The nanobody covered a largely basic surface of a PX domain-containing protein, made up of a helix, the neighbouring strands with their acidic turn, and a loop of lysines and hydrophobic residues.

Target: MLRGDDRKQRLVSRPLGSSPDGTRDPVKIGIPRYVLRGQGKDEHYEFEVKITVLDETWTVFRRYSRFREMHKSLKLKYPELAALEFPPKKLFGNRDDRVVGERRSHLEKYLRSFFRLMLDSTASPLHAEKMGLQLSKHAICEFSPFFKKGVFDYSSHGTG

Starting nanobody: QVQLVESGGGLVQPGGSLRLSCVASGFTLSSGIIKDMGWFRQAPGKEREGLSLITLDSSGSTSYSDSVKGRFTISRDNAKNTVYLQMNSLKPEDTAVYYCVAYADSDKLEADYWGQGTQVTVSS

Folding the sequences together gives this model.
């Protein structure tokens, strides 16, 4: 049985996108699906973020605002992230699956560009030279709690 | 305690311009208490339509619906605690009650606070 109330969640599955040469990327990341959380005026979407590093794969579910907060806080530490376009808030007067699917796609593209930049930047703590053989799930989760299970998880008794 | 008061509506000829103002009270635009503000409208017999949003963080990121993109501009003035909607090239189909809205949570599908609205009428 999945955690949470299945009657309140909508799962929309999308194939993971990959780079043309995904075997050379030390971090593989995607957003295969999203779910609807909460009830009534508290309804919001969360996006399933799937991360693979050195054959270790895990997932976290994150609401849009957590992506934005991560971008803003890390941009203060690593100004090169200012080159990335962060997906803007969309007008939510419409509960159109197309709007949510576009947001999923844009957030996925953002995350892939994010890691490409952080892995290639000499100023980044995730740069290959700085990490050497230590690039791991632990290193990614230490870099940002956004990627750590248990930190922002949704609960029917509290917020993610 | 959060209140939004719109002004600047009225009667205007097609092709004309209006600037709507939304004065906020109960919070300051820069405080972080409200995450986003924007504008909706509702014409008689139609559903409410979202028009534009602006984020209240330092980025000031904006978004627009296709129906108004290129004609309407959202902006803010932190010193006056006010968000504006500049409406240019107005058309009869822009006739509606215009509402200022505020979101305390950027992830919610519905706005937390609504103004009482200001009437805009575009007629020849």
């Amino acid at each position: 049985m999945l955690r949470g109330d299945d009657r309140k969640q909508r799962l929309v599955s999308r194939p993971l996108g990959s780079s043309p040469d995904g075997t050379r990327d030390p971090v593989k990341i995607g957003i295969p699906r999203y779910v609807l959380r909460g009830q009534g005026k508290d309804e919001h979407y969360e996006f399933e973020v799937k991360i693979t590093v050195l054959d270790e794969t895990w997932t976290v579910f994150r609401r849009y605002s957590r992506f934005r907060e991560m971008h803003k806080s890390l941009k203060l530490k690593y100004p090169e992230l200012a080159a990335l376009e962060f997906p803007p808030k969309k007008l939510f007067g419409n509960r159109d699956d197309r709007v949510v699917g576009e947001r999923r796609s844009h957030l996925e593209k953002y995350l892939r560009s994010f890691f490409r930049l952080m892995l290639d930047s000499t100023a980044s703590p995730l740069h290959a030279e700085k990490m050497g053989l230590q690039l791991s799930k632990h290193a990614i989760c230490e870099f940002s709690p956004f990627f750590k299970k248990g930190v922002f998880d949704y609960s029917s008794h509290g917020t993610g | 305690q959060v209140q939004l008061v719109e002004s600047g509506g009225g009667l205007v000829q097609p092709g004309g311009s209006l600037r709507l103002s939304c004065v906020a009270s109960g919070f300051t635009l820069s405080s972080g208490i409200i995450k986003d503000m924007g504008w909706f409208r509702q014409a008689p017999g139609k559903e409410r339509e979202g028009l534009s949003l602006i984020t209240l963080d330092s980025s000031g990121s904006t978004s627009y619906s296709d129906s108004v993109k290129g004609r309407f501009t959202i902006s803010r003035d932190n010193a006056k605690n006010t968000v504006y909607l500049q409406m240019n090239s107005l058309k009869p189909e822009d006739t509606a009650v215009y509402y200022c809205v505020a979101y305390a949570d950027s992830d919610k599908l519905e706005a937390d606070y609504w103004g009482q609205g200001t009437q805009v009428t575009v007629s020849s």

Every structure and binding effect below was computed, so each is a presumably reasonable estimate rather than a measurement. Residues are numbered sequentially along each chain, not by an antibody scheme.

In the starting nanobody, the first working design, CDR3 lay against target D42 to Y45 and R63 to S65. Residues from all three CDRs gathered around target K89.

## Trial 1: D105Y and K108W

With D105Y and K108W in CDR3, the nanobody scored far below the working design. D105 had formed a salt bridge with target R63, and K108 another with target D42. Aromatic rings removed both charges and added bulk, but no reliable complex was predicted, and the two effects could not be separated.

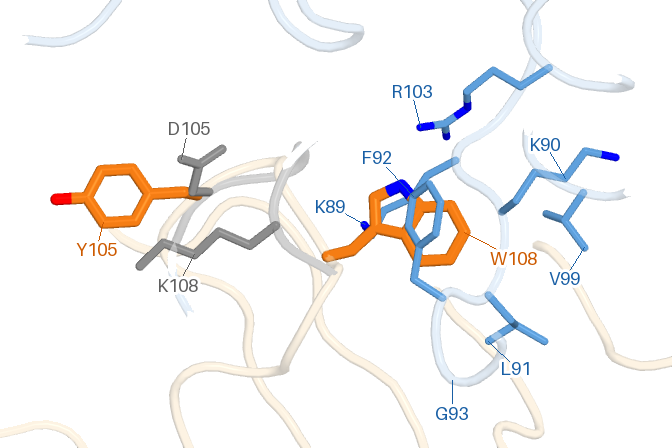
D105Y and K108W are overlaid on the earlier pose near target K89 to G93, with old side chains gray, new ones orange and target residues blue. In every panel, a dashed line is a polar contact in that particular model; only those that persist from model to model count as bonds in the text.

## Trial 2: S59I and D107E

Combining S59I in CDR2 with D107E in CDR3 was expected to reduce affinity sharply. S59 had no stable contact, whereas D107 had paired with target R63 and hydrogen-bonded to the S65 side chain and the backbone of Y64 and S65. The variant's placement was uncertain, but glutamate may have been too long for that network.

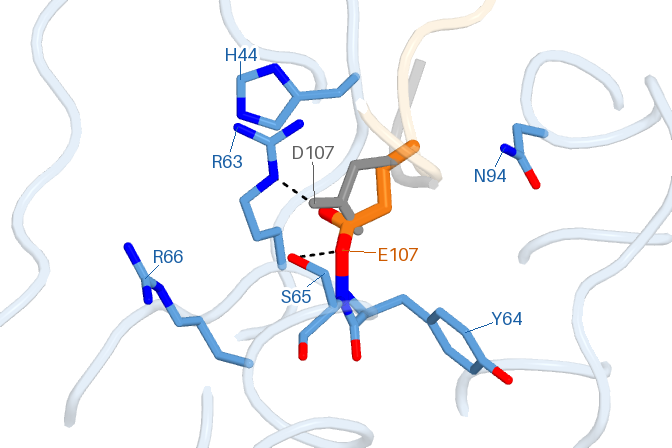
D107E is shown with target H44 and R63 to R66.

## Trial 3: D107Q

D107Q alone scored far below the working design. Glutamine could still form hydrogen bonds, but it was longer than aspartate and offered target R63 no opposite charge. Without a dependable structure, either difference could have been responsible.

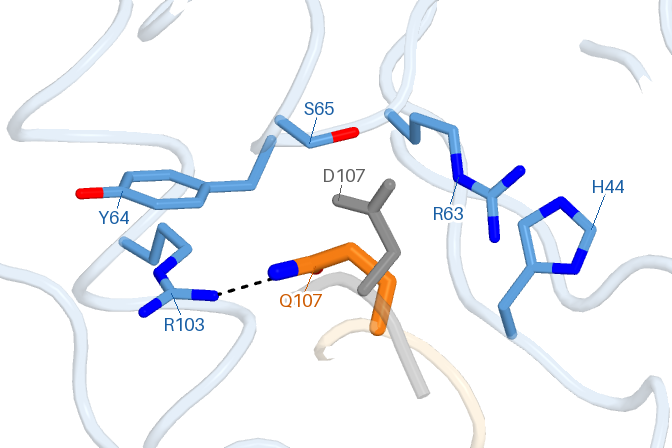
D107Q appears beside target H44, R63, Y64 and S65.

## Trial 4: D36E

The CDR1 replacement D36E left predicted binding about the same. Glutamate kept aspartate's packing against target K89 and added a salt bridge to it, while binder Y103 lost contact with that lysine. Gain and loss may have cancelled, and D36 stayed.

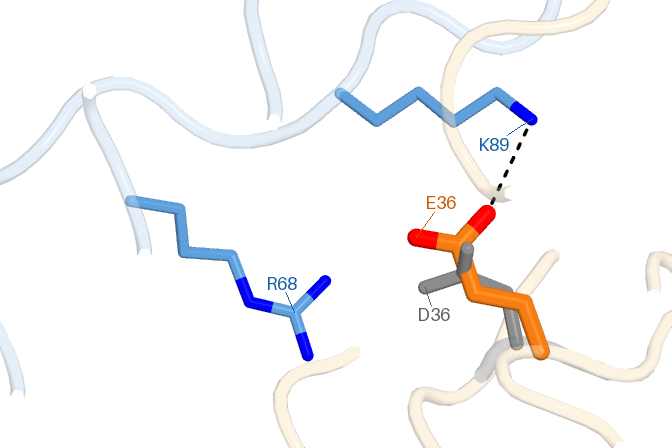
D36E is drawn with target R68 and K89.

## Trial 5: D57W and D107E

The modelled interface deteriorated severely when D57W in CDR2 accompanied D107E. Tryptophan could not keep the salt bridges from D57 to target R68 and K72, and glutamate again lengthened a closely fitted side chain. No clear binding mode emerged to show which mattered more.

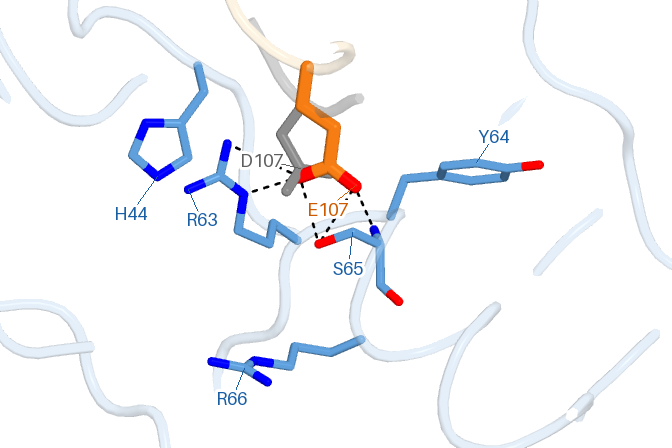
D107E is seen among target H44 and R63 to R66.

## Trial 6: S61Y

S61Y in CDR2 scored level with the working design and was not kept. Serine had only grazed target P88, and tyrosine merely brushed F86 and P88, apparently burying too little surface to matter.

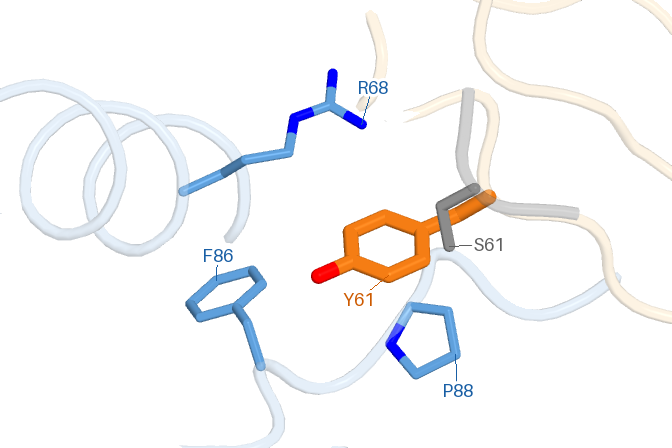
S61Y is shown near target R68, F86 and P88.

## Trial 7: L53P

The modelled interface improved with L53P in CDR2, which entered the working design. Proline lay against target K89 and L91 as leucine had, while binder Y103 lost its contact with K89. These contacts did not explain the gain, although a smaller, more rigid residue may have suited the spot.

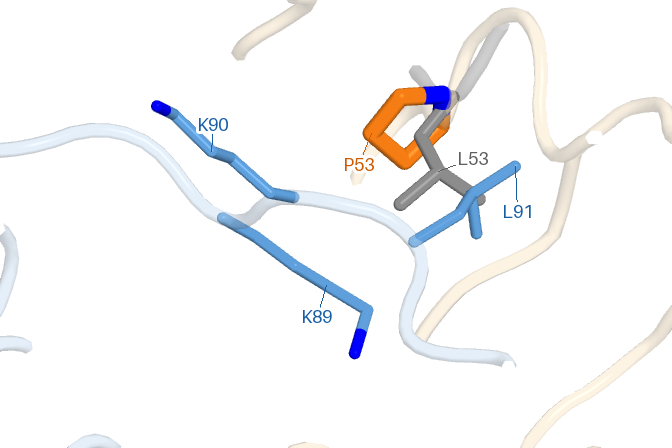
L53P appears with target K89, K90 and L91.

## Trial 8: S106T and L109G

Together, S106T and L109G in CDR3 were expected to reduce affinity greatly. The backbone of S106 had hydrogen-bonded to target K89, and L109 had rested against target E43, Y45 and R95. The variant could not be placed reliably, perhaps because glycine gave up that packing or because branched threonine crowded the loop.

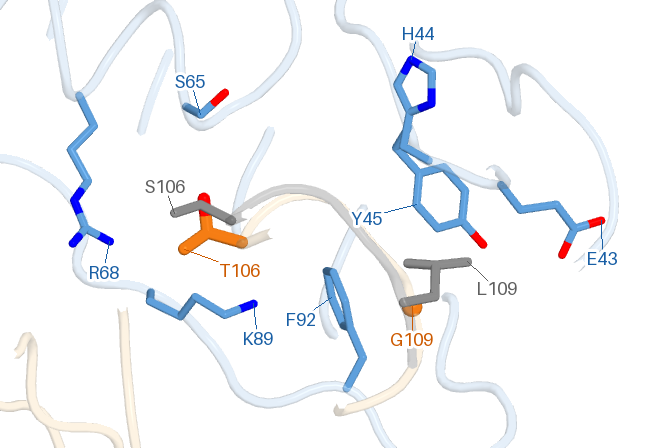
S106T and L109G are drawn with target E43, Y45, S65 and K89.

## Trial 9: D107S and E110Y

The CDR3 pair D107S and E110Y scored above the working design, and both were carried forward. Serine exchanged the salt bridge to target R63 for a hydrogen bond and preserved the bonds to Y64 and S65, suggesting that short reach mattered more than charge here. E110 had scarcely reached target R95, whereas tyrosine lay against E43 and hydrogen-bonded to it.

Elsewhere, binder E47 and T55 gained hydrogen bonds to target N94 and R68, respectively, and binder Y103 returned to target K89. This comparison alone could credit neither replacement.

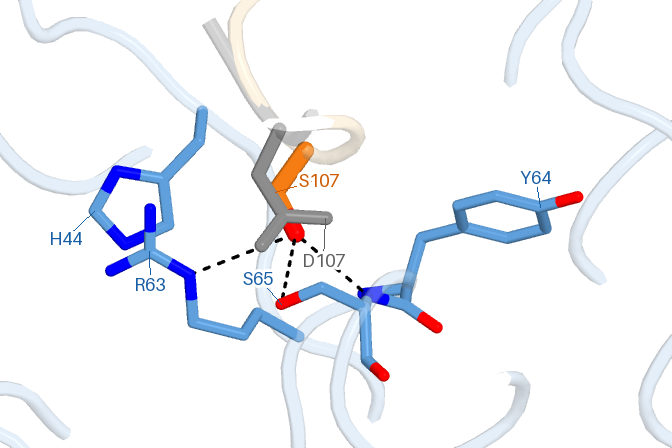
D107S is shown with target H44, R63, Y64 and S65.

## Trial 10: L29F

L29F in CDR1 made no appreciable difference to the modelled interface, so leucine remained. Neither side chain made a lasting contact with the target.

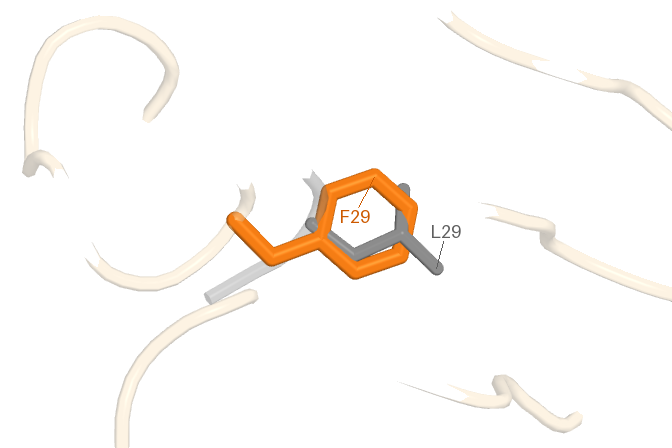
L29F is shown with no target residue close enough to draw.

## Trial 11: K35E and S107E

A large drop in affinity was predicted for K35E in CDR1 combined with S107E. Position 35 went from skimming target R68 to skimming K89. E107 formed a salt bridge with target R63 but lost serine's bond to the Y64 backbone. The nanobody shifted: its D36 switched salt bridges from target R68 to K89, and its F40 left target L91. The longer residue at 107 may have displaced it, though the charge reversal at 35 could have contributed.

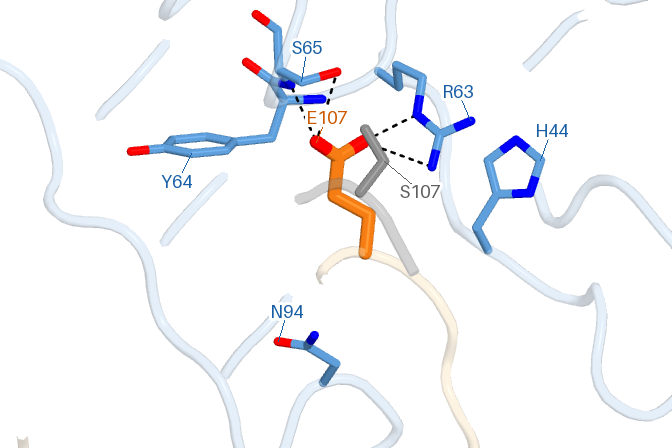
S107E appears among target H44, R63, Y64, S65 and N94.

## Trial 12: D57W

On its own, D57W scored below the working design. Aspartate by then made only glancing contact with target K72, while tryptophan leaned on both R68 and K72. However, binder framework residue S63 lost its hydrogen bond to the target K89 backbone, so the added bulk may have disturbed the fit nearby.

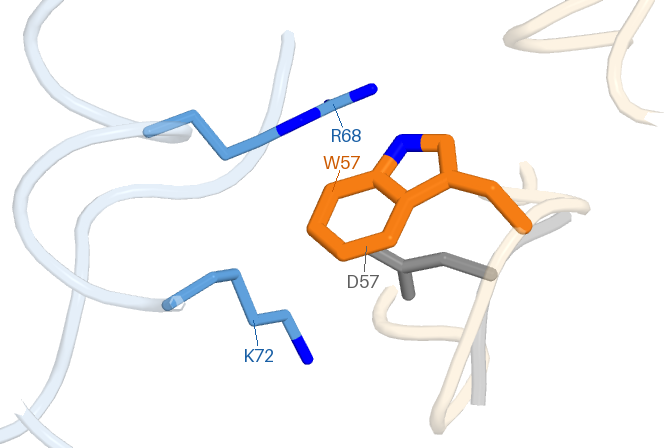
D57W is drawn beside target R68 and K72.

## Trial 13: T55W and D105Q

T55W in CDR2 and D105Q in CDR3 made the modelled interface deteriorate drastically. T55 had hydrogen-bonded to target R68, and D105 had paired with R63. The variant gave no trustworthy pose, and losing the partner of either arginine was a plausible cause.

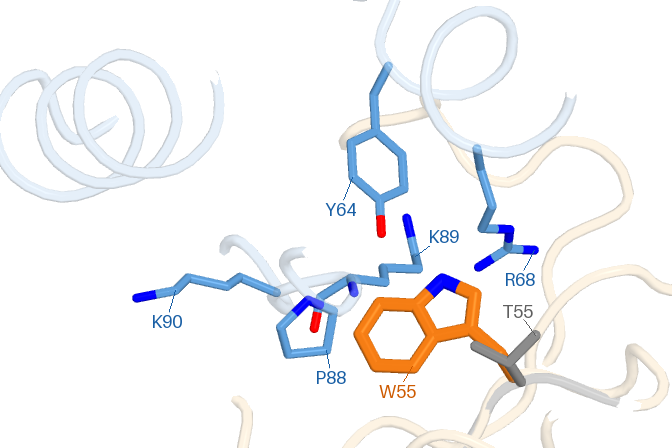
T55W is overlaid on the earlier pose near target Y64, R68 and K89.

## Trial 14: P53L and K108S

The variant carrying P53L and K108S fell far below the working design. It restored the less favoured leucine beside target K89 and L91 and removed the lysine that paired with target D42. With no reliable complex, the share due to the missing salt bridge remained unknown.

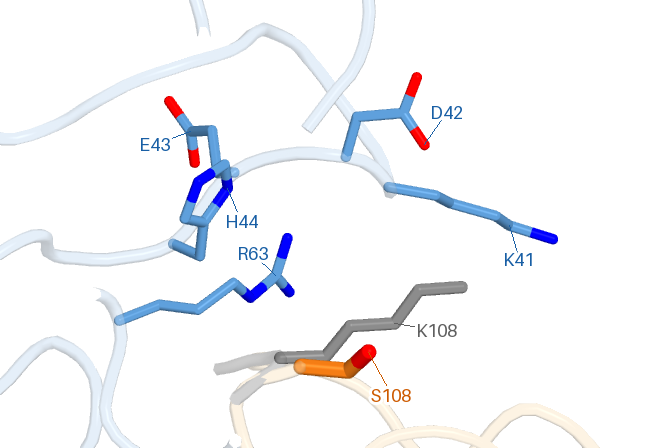
K108S is shown with target K41 to H44 and R63.

## Trial 15: T55R and S106M

T55R with S106M was expected to weaken binding greatly. Arginine put a positive charge where threonine had bonded to target R68, and methionine needed more room than the serine lying against target Y64. Repulsion and crowding were both possible, but the predicted arrangement was too uncertain to confirm either.

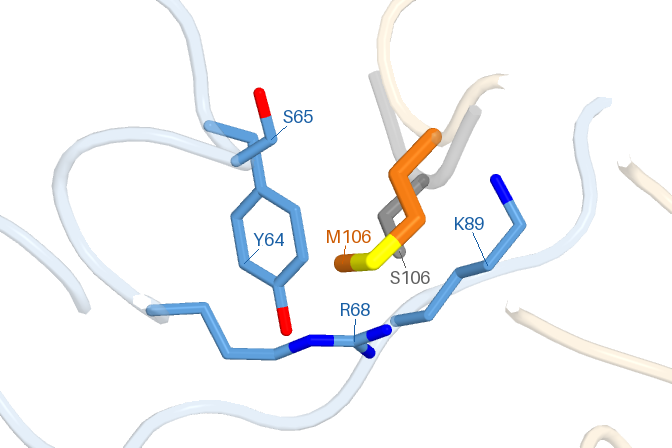
S106M is overlaid on the earlier pose with target Y64, S65, R68 and K89.

## Trial 16: D105E

The single replacement D105E scored far below the working design. It retained the charge that had paired with target R63, yet yielded no convincing complex. One extra methylene probably upset the geometry of the salt bridge or of CDR3 itself.

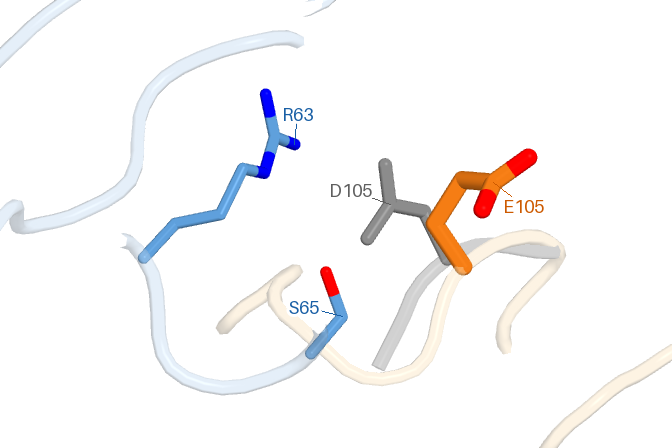
D105E is overlaid on the earlier pose beside target R63 and S65.

## Trial 17: L29F and Y110E

L29F with Y110E was expected to enhance affinity, and both joined the working design. F29 still had no stable target contact, while E110 traded tyrosine's contacts with target E43 for a salt bridge to R95. Binder D105 and S106 gained contacts with target S65, and binder S65 replaced binder F40 against target F92. The hydrogen bonds from binder E47 to target N94 and from binder S107 to target R63 disappeared.

Because L29F alone had been neutral, Y110E probably supplied the gain. That in turn pointed to D107S as the useful replacement in trial 9.

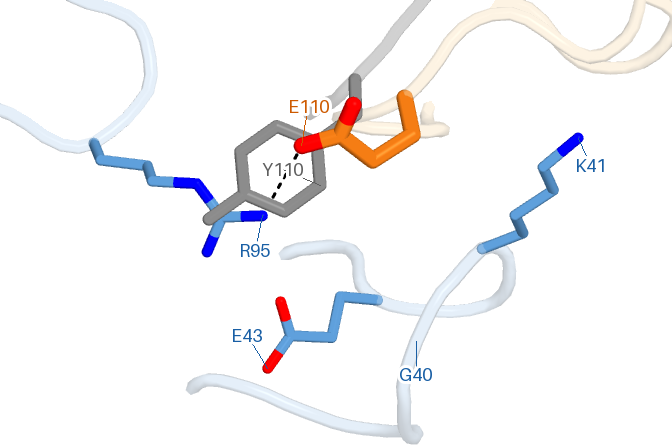
Y110E appears with target G40, K41, E43 and R95.

## The resulting design

The best design came from trial 17 and scored far above the start, from which it differed by L29F, L53P and D107S.

Final nanobody: QVQLVESGGGLVQPGGSLRLSCVASGFTFSSGIIKDMGWFRQAPGKEREGLSPITLDSSGSTSYSDSVKGRFTISRDNAKNTVYLQMNSLKPEDTAVYYCVAYADSSKLEADYWGQGTQVTVSS

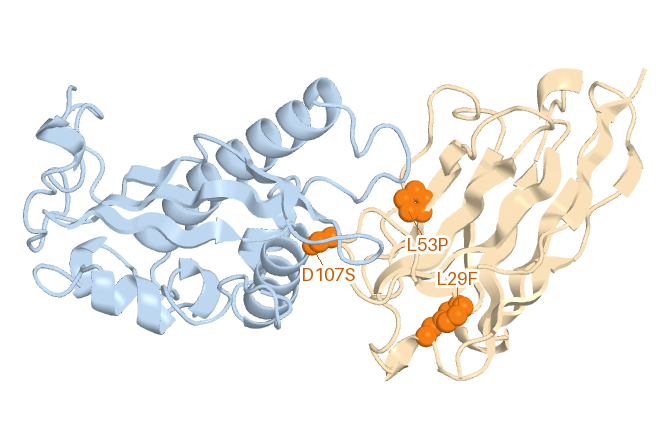
The whole complex is shown with the target pale blue, the binder pale orange, and the side chains from L29F, L53P and D107S as orange spheres.

## What the target wanted

The predictions favoured short polar side chains where CDR3 met target R63 to S65: aspartate at 105, serine at 106, and serine, probably ahead of aspartate, at 107. Next along the loop, K108 paired with target D42, L109 covered Y45 and its neighbours, and E110 paired with R95. Outside CDR3, the preferred design placed a compact proline at 53 against target K89 and L91, with an acid at 36 and threonine at 55 engaging target R68. Positions 55, 106, 108 and 109 were changed only in pairs, so their individual requirements were less certain.

The predictions disfavoured longer side chains at 105 and 107, even acidic ones, along with tryptophan at 57 and combinations that enlarged 55 or 106 or stripped the side chains of 108 or 109. Aromatic rings at the peripheral positions 29 and 61 offered little on their own. On this basic surface, a complementary charge appeared to help only when the side chain carrying it also fitted.